Side-Chain Chemistry at a Mixed Protein Surface: A Nanobody Against a GIY-YIG Domain Protein

The target is a GIY-YIG domain-containing protein from Alphaproteobacteria, possibly shown here as a single domain. GIY-YIG domains are best known from enzymes that cut DNA.

Target sequence: MDTKSSIGSDGKVQKTNIQTGRDLIKSQIPLLPQKPGVYRMLDEGGNVLYVGKAVNLKKRVVSYTKPERISQRILRMVSETRKLEIITTHTEVEALLLESNLIKQFKPRFNVLLRDDKSFAQYIFTRR

The site poses a mixed chemical problem. Its helices offer greasy side chains (L31, L98, L102, F106) beside polar and charged ones (Q28, E94, N101, K104, Q105). Its strands bring V38, R40 and the run E85, I86, I87, T88, whose backbone can hydrogen-bond with a partner. A binder must cover the greasy patches, satisfy the polar groups and answer the charges, all at once.

The binder is a nanobody, numbered sequentially along the chain, as is the target.

Starting binder sequence: QVQLVESGGGLVQPGGSLRLSCAASGFTFSSYSMNWYRQVPGQGLEWVTSIQTDGTTNYADSVKGRFTVSRDNPKSTVSLQMNSLKPEDTGVYYCMAIRFSLIGTYHWGQGTQVTVSS

Here is the predicted structure of the unmutated complex.
């Protein structure tokens, strides 16, 4: 989804927030471990947009750079992303617990919004 | 060597108060968000409260208004004031430090027992 989240008061043509967010995420991938854990995505203001868990953090983050495999709501989340942070855990069970508690703590907008998006939820669960 | 040591647990009657403390060493305390978790017997770990590096606090709904978290960065301690305690608050309370960065980390304490019983 190409969002109108950036407000161009003078109509400037630099409008591809989707490309900026995806390019940021893509630039981080070489640094990510192939380990279980949790991740969070933050916007330009440092607000937590989303908290997720993965059995393989690197593989999970790669999936967000593939627009043909993600919904418009996920594309909007990606377009707003300006920072990616991860925490490796020792086990998948620990990752699940940590994810759940970080969601309760931060109440990220896209965890609430994407609860109603079955394609995103199925993508996360089936790609484990 | 990272250490988190909780103290201040004990036996208290319903309606009473306790103050837990967690002493940290072996890491740059001011760079970590500090958290309290509890384990009720026969249940998993439950998040109780957090205090971020900038002092922002968050509370689980079950403790909001009764518990207050605070931190003292010069002394590398986090404290949990627990008021109006209920039998449901019984459990082992763990201090947990988490640092958010591109690749972050976390550390658990050893736990302190809180028992709320008449």
């Amino acid at each position: 989804m190409d969002t109108k989240s950036s407000i161009g008061s003078d109509g400037k043509v630099q409008k591809t927030n989707i490309q900026t967010g995806r390019d940021l995420i893509k630039s981080q991938i070489p640094l990510l471990p192939q380990k279980p854990g949790v991740y969070r995505m933050l916007d330009e203001g440092g607000n937590v947009l989303y908290v997720g868990k993965a059995v393989n953090l690197k593989k999970r983050v790669v999936s967000y750079t593939k627009p043909e495999r993600i919904s418009q709501r996920i594309l909007r989340m990606v377009s707003e992303t300006r920072k990616l942070e991860i925490i490796t855990t020792h086990t998948e069970v620990e990752a699940l617990l940590l994810e759940s508690n970080l969601i309760k703590q931060f109440k990220p907008r896209f965890n609430v919004l994407l609860r109603d998006d079955k394609s995103f939820a199925q993508y996360i669960f089936t790609r484990r | 060597q990272v250490q988190l040591v909780e103290s201040g647990g004990g036996l208290v009657q319903p309606g009473g108060s306790l103050r837990l403390s967690c002493a940290a060493s072996g890491f740059t305390f001011s760079s970590y968000s500090m958290n309290w978790y509890r384990q009720v017997p026969g249940q998993g770990l439950e998040w109780v409260t957090s205090i971020q590096t900038d002092g922002t606090t968050n509370y689980a709904d079950s403790v909001k208004g009764r518990f207050t978290v605070s931190r003292d960065n010069p002394k590398s301690t986090v404290s949990l004031q627990m008021n109006s305690l209920k039998p449901e608050d019984t459990g082992v309370y763990y201090c947990m430090a988490i640092r958010f960065s591109l690749i972050g980390t976390y550390h658990w304490g050893q736990g302190t027992q809180v028992t709320v019983s008449s």

In the starting model the binder's third loop, CDR3, does most of the work. Its F100 packs against the target's R40, I87, L102 and F106, while its S101, L102 and G104 form backbone-to-backbone hydrogen bonds with the target's I86. Binder residues Y37 and W47, from the framework, rest on the target's N101, and S50 in CDR2 hydrogen-bonds to Q105.

No laboratory measurement stands behind what follows: the structures are computed, and each effect was called from how a structure prediction model scored the interface. "The parent" means the best design so far, to which each round's mutations were made.

1. The first round combined N35Q in CDR1, S50N in CDR2 and F100Q in CDR3. In the parent, N35 made only slight contact with the target's Q105, S50 hydrogen-bonded to that same Q105, and F100 packed on R40, I87, L102 and F106. Here is the call for N35Q, S50N and F100Q together: predicted binding is down, and by a wide margin. The parent was kept. The model gave no reliable placement for the variant, so its new contacts cannot be read. One plausible factor is that glutamine at 100 puts a polar amide where an aromatic ring had met greasy target residues, but the three mutations cannot be separated.

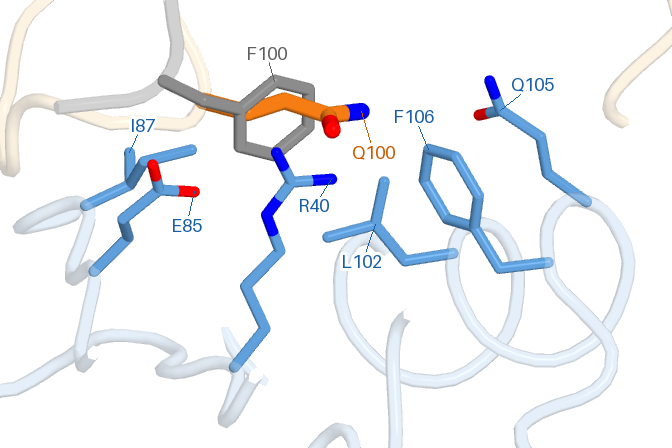
Close-up of F100Q laid onto the parent's pose, with the old side chain gray, the new one orange and the target's R40, E85, I87, L102, Q105 and F106 blue. In every panel, a dashed line is a polar contact in that particular model; a bond that most other predictions lack is treated as absent in the text.

2. The second round made three CDR3 mutations: I98M, F100W and L102I. In the parent, I98 packed on the target's I87, F100 on R40, I87, L102 and F106, and the binder's L102 on Q28 and L31, with a backbone hydrogen bond to I86. The I98M, F100W, L102I variant probably binds more strongly, and all three mutations were carried forward. In the model W100 reached V38, Y39, R40, E85, I86, I87 and L102 of the target, and M98 touched I87, L98 and L102. I102 kept only L31. The larger aromatic surface of tryptophan may have helped, though the gain belongs to the set.

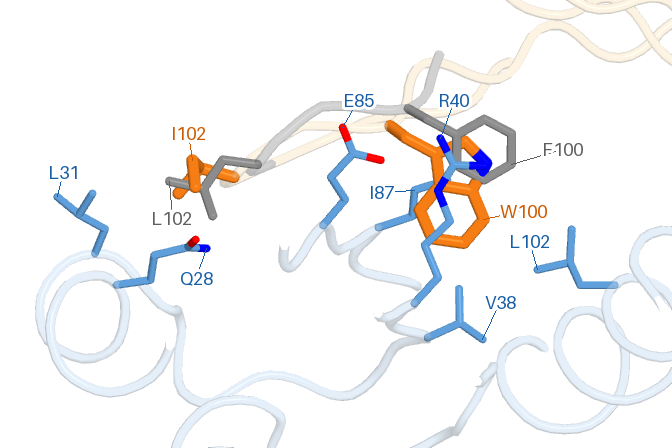
Close-up of F100W and L102I with the target's Q28, L31, V38, R40, E85, I87 and L102.

3. This round paired W100F with S101D, neighbors in CDR3. W100 lay across the target's V38, Y39, R40, E85, I86, I87 and L102, and S101 held a backbone-to-backbone hydrogen bond with I86. Seemingly, the W100F, S101D variant's affinity for the target, compared with that of the running best, is much lower; this is a prediction, and the parent stood. F100 kept every one of those contacts except Y39, and D101 kept its backbone bond. A backbone hydrogen bond from the binder's W47 to the target's N101 disappeared. Phenylalanine's smaller ring may contribute, but the pair leaves the cause unresolved.

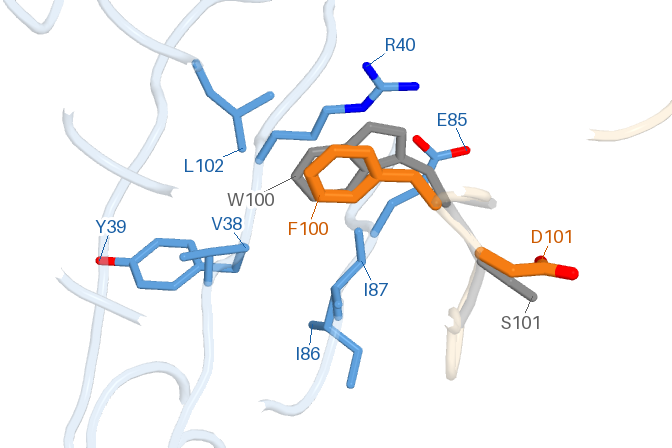
Close-up of W100F and S101D with the target's V38, Y39, R40, E85, I86, I87 and L102.

4. A single mutation, Y106R, came next, near the end of CDR3. Y106 packed on the target's I87, T89 and E94 and hydrogen-bonded to E94. Here is the call for Y106R: predicted binding is up. R106 was carried forward. It still packed on I87 and T89, and it formed a salt bridge with E94. Elsewhere, the binder's G104 gained a backbone hydrogen bond with T88, while W47 lost its packing on K104. The likely reason is charge: arginine is positive and the target's E94 is negative, a match that tyrosine could not offer.

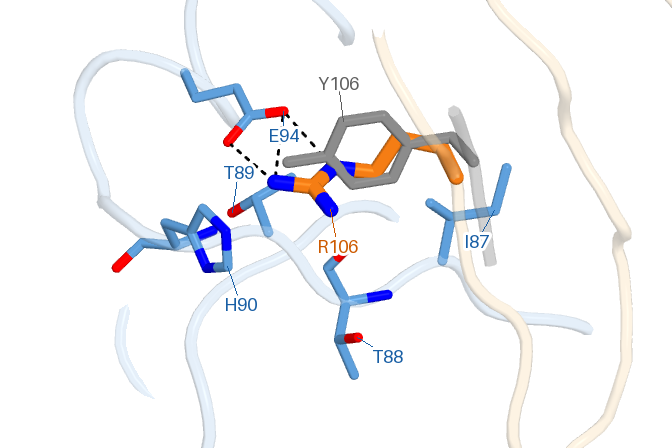
Close-up of Y106R with the target's I87, T88, T89, H90 and E94.

5. The next mutation was R106H, at the same CDR3 position. R106 packed on the target's I87 and T89 and held the salt bridge with E94. The R106H variant probably binds much less strongly, and arginine was retained. H106 hydrogen-bonded to E94 and to the backbone of T88, yet it no longer packed on T89 or formed the salt bridge. G104's backbone bond with T88 went too. Since histidine is often uncharged near neutral pH, a weaker answer to E94's negative charge is a reasonable inference.

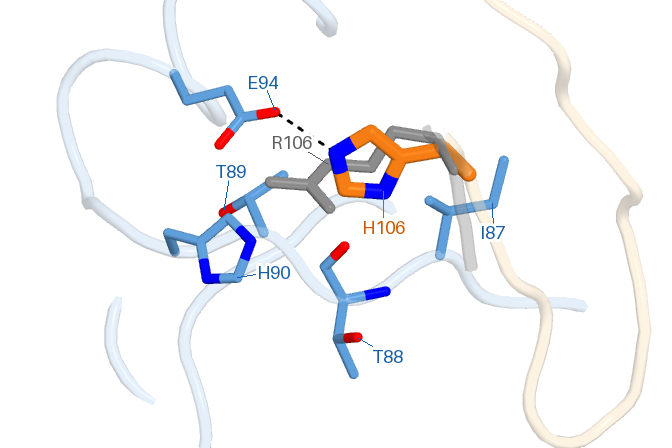
Close-up of R106H with the target's I87, T88, T89, H90 and E94.

6. Two CDR3 mutations were made together here, S101Y and R106P. S101 contributed its backbone hydrogen bond with the target's I86, and R106 its salt bridge with E94 and its packing on I87 and T89. Seemingly, the S101Y, R106P variant's affinity for the target, compared with that of the running best, is far lower, as predicted. The parent was unchanged. No trustworthy pose emerged, so the new contacts are unknown. Proline has no charge to offer E94, which may be part of the problem; the share due to Y101 cannot be told.

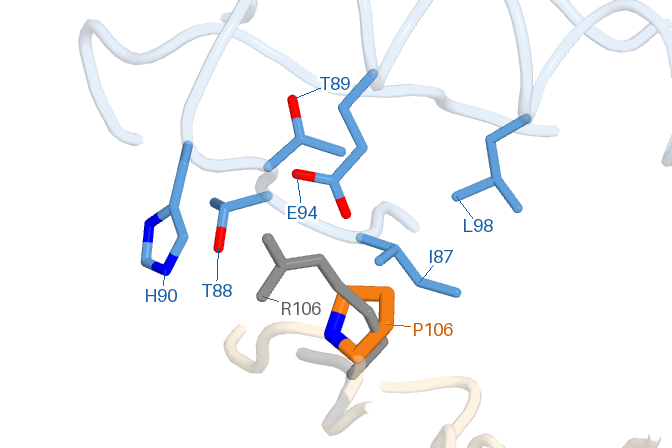
Close-up of R106P laid onto the parent's pose, with the target's I87, T88, T89, H90, E94 and L98.

7. Three CDR3 positions changed in this round: W100E, G104Q and R106N. W100 covered the target's strand residues from V38 to R40 and E85 to I87, along with L102. G104 shared a backbone hydrogen bond with T88, and R106 paired with E94. Here is the call for W100E, G104Q and R106N: predicted binding is down, heavily. The parent held its place. The model could not place the variant with confidence. Together the mutations remove the broad aromatic surface and the positive charge, either of which could matter; the round does not say which did.

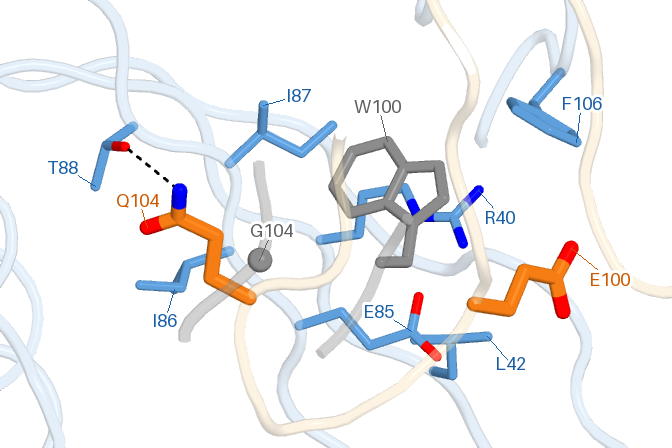
Close-up of W100E and G104Q with the target's R40, L42, E85, I86, I87, T88 and F106.

8. Attention moves to CDR2 and the single mutation S50E. S50 hydrogen-bonded to the target's Q105. The S50E variant probably binds much less strongly, so serine stayed. E50 still hydrogen-bonded to Q105 in the model. The listed losses lay elsewhere: G104's backbone bond with T88, and a hydrogen bond from the binder's W108 to E94. Glutamate is larger than serine and negatively charged, but the local contacts do not explain so large a predicted drop.

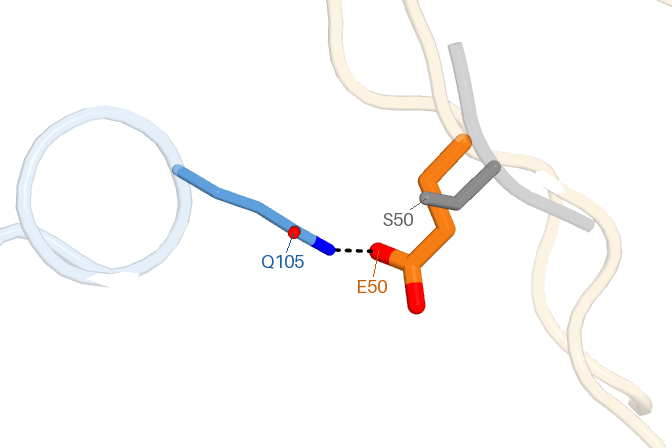
Close-up of S50E with the target's Q105.

9. W100N and G104Q were combined in this round. As before, W100 packed on the target's V38, Y39, R40, E85, I86, I87 and L102, and G104 formed a backbone hydrogen bond with T88. Seemingly, the W100N, G104Q variant's affinity for the target, compared with that of the running best, is lower by a large predicted margin. Neither mutation was kept. The modelled pose was too uncertain to interpret. Asparagine is small and polar, so it could not replace tryptophan's aromatic surface, though glutamine at 104 may share the blame.

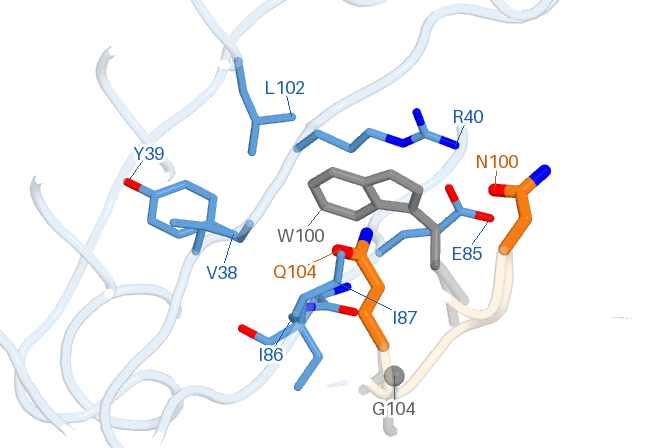
Close-up of W100N and G104Q laid onto the parent's pose, with the target's V38, Y39, R40, E85, I86, I87 and L102.

10. The mutations here were I102Y, G104I and R106L, all in CDR3. The binder's I102 packed on the target's Q28, L31, L32 and L84; G104 bonded through its backbone to T88; R106 paired with E94. Here is the call for I102Y, G104I and R106L: predicted binding is down, again by a wide margin. The parent was retained. The model did not commit to a pose. Leucine at 106 is greasy but uncharged, so it cannot satisfy E94 as arginine does. That is one possible cause among three mutations.

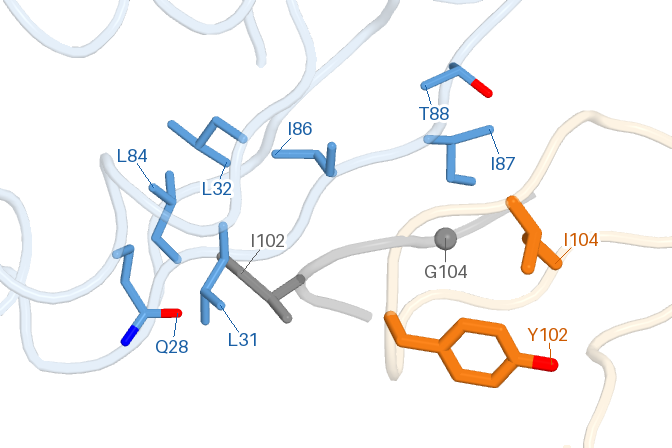
Close-up of I102Y and G104I with the target's Q28, L31, L32, L84, I86, I87 and T88.

11. S101N was made alone. S101 met the target through a backbone-to-backbone hydrogen bond with I86. The S101N variant probably binds far less strongly, and S101 remained. N101 kept that backbone bond, and the binder's N58 and I103 gained packing on Q105 and I86. Against this, I102 lost L32, G104 lost its bond with T88, and R106 lost T89. Asparagine's larger side chain may disturb the neighboring loop, a tentative reading, since the direct contact survived.

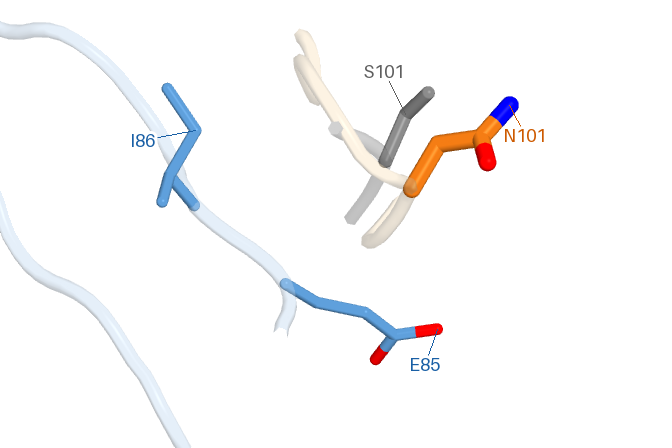
Close-up of S101N with the target's E85 and I86.

12. Two adjacent CDR3 residues changed together, G104R and T105N. G104 held its backbone hydrogen bond with the target's T88, and T105 only grazed I87 and T88. Seemingly, the G104R, T105N variant's affinity for the target, compared with that of the running best, is much lower, on the model's evidence. The parent carried on. No dependable pose was available. Glycine has no side chain, so arginine adds considerable bulk at a point close to the target's strand; that may be the difficulty, but T105N was not tested apart.

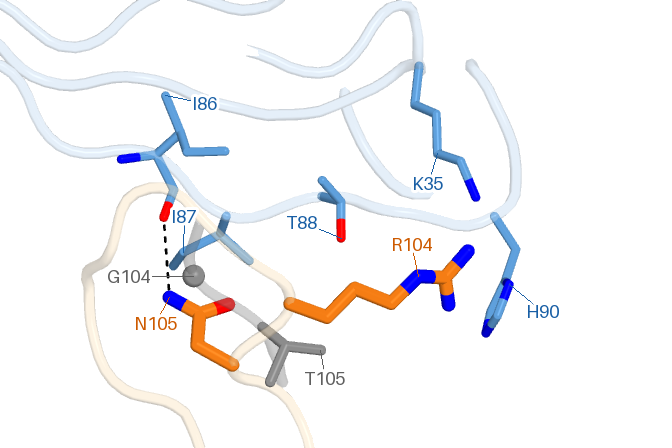
Close-up of G104R and T105N with the target's K35, I86, I87, T88 and H90.

13. This round joined M98Y, I103V and G104W. M98 packed on the target's I87, I103 lightly touched L31 and I86, and G104 kept its backbone bond with T88. Here is the call for M98Y, I103V and G104W: predicted binding is down by a large amount. All three were dropped. The variant's placement was unreliable. Tryptophan puts a very large side chain where glycine had none, which is a plausible source of trouble, though the other two mutations cannot be cleared.

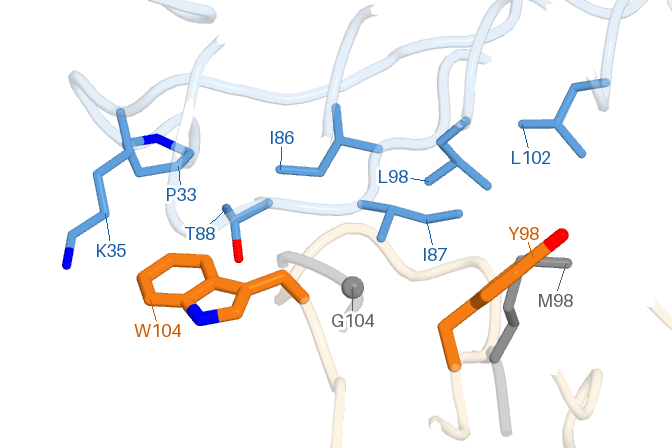
Close-up of M98Y and G104W with the target's P33, K35, I86, I87, T88, L98 and L102.

14. W100F returned, now with R106T. W100 packed on seven target residues, V38, Y39, R40, E85, I86, I87 and L102, and R106 packed on I87 and T89 while pairing with E94. The W100F, R106T variant probably binds much less strongly, and the parent was kept. F100 touched all seven of those residues. T106 hydrogen-bonded to E94 but lost its packing on I87 and T89. Threonine is shorter and uncharged, so the weaker contact at 106 is the clearer suspect, without being proven.

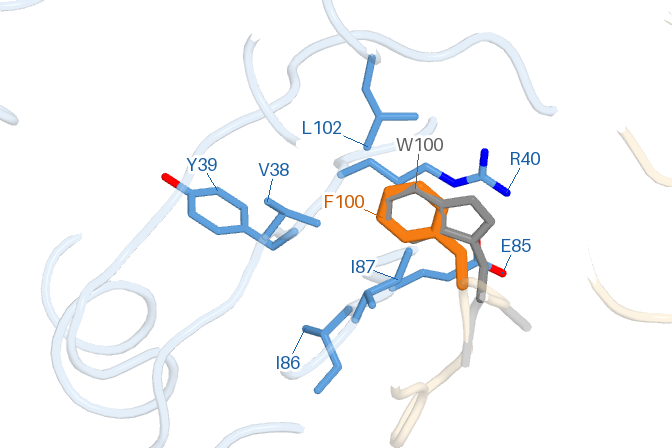
Close-up of W100F with the target's V38, Y39, R40, E85, I86, I87 and L102.

15. Here R106P stood alone. R106 packed on the target's I87 and T89 and formed the salt bridge with E94. Seemingly, the R106P variant's affinity for the target, compared with that of the running best, is far lower; the drop is predicted for this one mutation. Arginine stayed. The model offered no confident placement to inspect. Proline's small, uncharged side chain cannot pair with E94, which probably accounts for at least part of the effect.

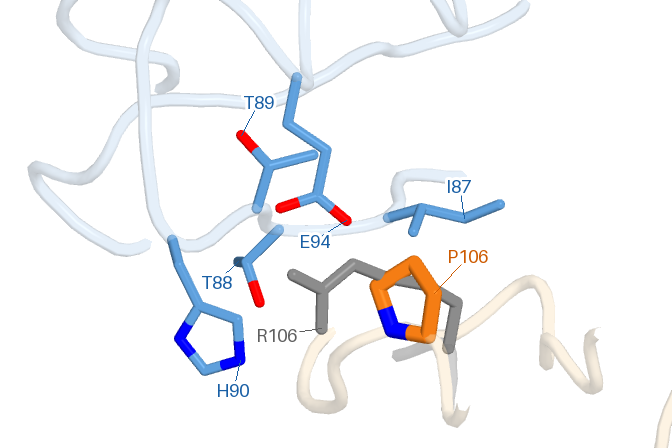
Close-up of R106P with the target's I87, T88, T89, H90 and E94.

16. Two neighbors in CDR3 changed, I102L and I103N. The binder's I102 packed on the target's Q28, L31, L32 and L84, and I103 made slight contact with L31 and I86. Here is the call for I102L and I103N: predicted binding is up. Both were carried forward. L102 kept Q28, L31 and L32 but not L84, and N103 lightly touched P33, I86 and T88. Leucine preserves the greasy character at 102, but these contacts do not show clearly why the pair was favored.

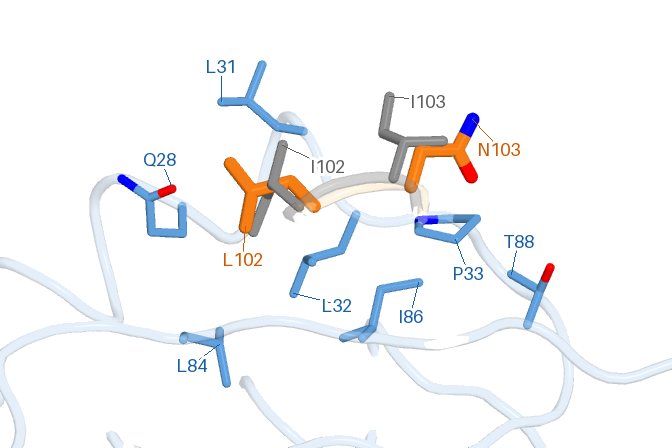
Close-up of I102L and I103N with the target's Q28, L31, L32, P33, L84, I86 and T88.

17. W100F, S101G and R106Y were made together. W100 kept its seven target contacts, S101 its backbone bond with I86, and R106 its salt bridge with E94, now joined by a side-chain hydrogen bond to the backbone of T88. The W100F, S101G, R106Y variant probably binds much less strongly, so the parent stood. F100 matched W100's contacts and G101 kept the backbone bond. Y106 touched I87, T89, H90 and E94, but without a salt bridge. Backbone hydrogen bonds from the binder's L45 and W47 to N101 were lost, as was G104's with T88. Losing the positive charge is a likely factor, not an isolated one.

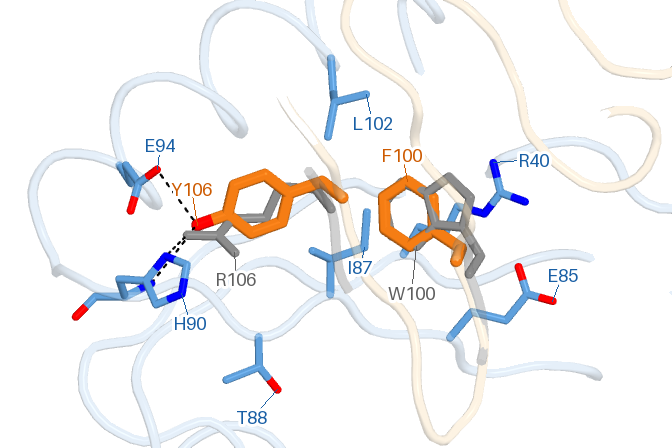
Close-up of W100F and R106Y with the target's R40, E85, I87, T88, H90, E94 and L102.

18. The last round paired W100F with L102A. W100 packed on the same seven target residues, and the binder's L102 on Q28, L31 and L32. Seemingly, the W100F, L102A variant's affinity for the target, compared with that of the running best, is much lower, again as a prediction. The parent was left intact. F100 kept all seven contacts, whereas A102 only brushed Q28, L32 and I86. G104's backbone bond with I86 and L45's with N101 also vanished. Alanine is probably too small to cover the greasy patch, although W100F was present as well.

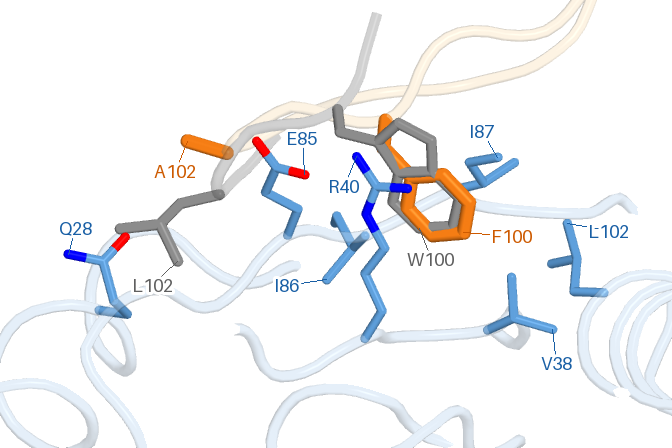
Close-up of W100F and L102A with the target's Q28, V38, R40, E85, I86, I87 and L102.

The best design overall is therefore the parent that emerged from round 16. It differs from the starting binder by I98M, F100W, I103N and Y106R; position 102 went from leucine to isoleucine and back. Its predicted binding is far stronger than that of the starting design.

Final binder sequence: QVQLVESGGGLVQPGGSLRLSCAASGFTFSSYSMNWYRQVPGQGLEWVTSIQTDGTTNYADSVKGRFTVSRDNPKSTVSLQMNSLKPEDTGVYYCMAMRWSLNGTRHWGQGTQVTVSS

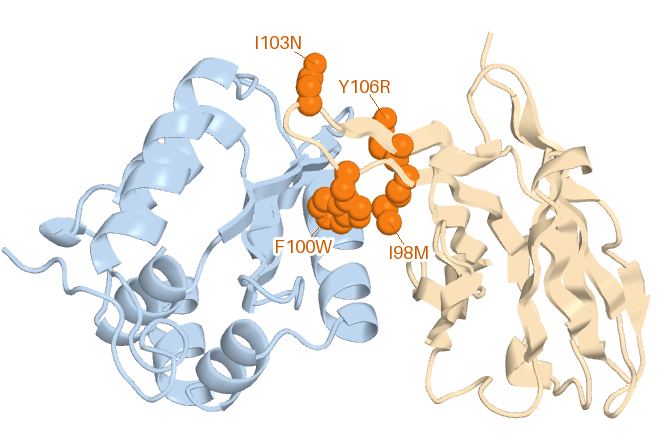
The whole final complex, with the target pale blue, the binder pale orange and the side chains that differ from the start shown as orange spheres.

What does this target want from a binder? The predictions favor a CDR3 that combines three kinds of chemistry. Position 106 carries the clearest lesson: arginine, positive and long enough to pair with the target's E94 while packing on I87 and T89. Changing tyrosine to arginine helped by itself, and histidine and proline each hurt by themselves. Asparagine, leucine, threonine and a return to tyrosine all appeared in weaker combinations.

Position 100 appears to want a broad aromatic side chain across the target's V38 to R40, E85 to I87, and L102. Tryptophan is favored, while glutamine, glutamate and asparagine appeared only in losing sets. Phenylalanine is less certain, because it kept nearly all the contacts and was never tried alone in place of tryptophan. Position 102 suits a medium-sized greasy residue, leucine or isoleucine, against Q28, L31 and L32; alanine and tyrosine fared poorly, always in company.

The backbone matters as well. S101 and G104 hydrogen-bond with the target's I86 and T88. Asparagine alone at 101 was unfavorable, and aspartate, tyrosine and glycine there also belonged to losing sets. Every replacement of G104 did too, so keeping glycine is prudent, though none was isolated. In CDR2, the small, polar S50 is favored beside Q105, and glutamate is best avoided. M98 and N103 arrived within favorable groups, so their own value is unsettled, as are the effects of changing N35 and T105. The framework contacts, from Y37, L45 and W47 to N101, from D61 to K107 and from W108 to E94, were never mutated directly; the model supports preserving them, but does not test them.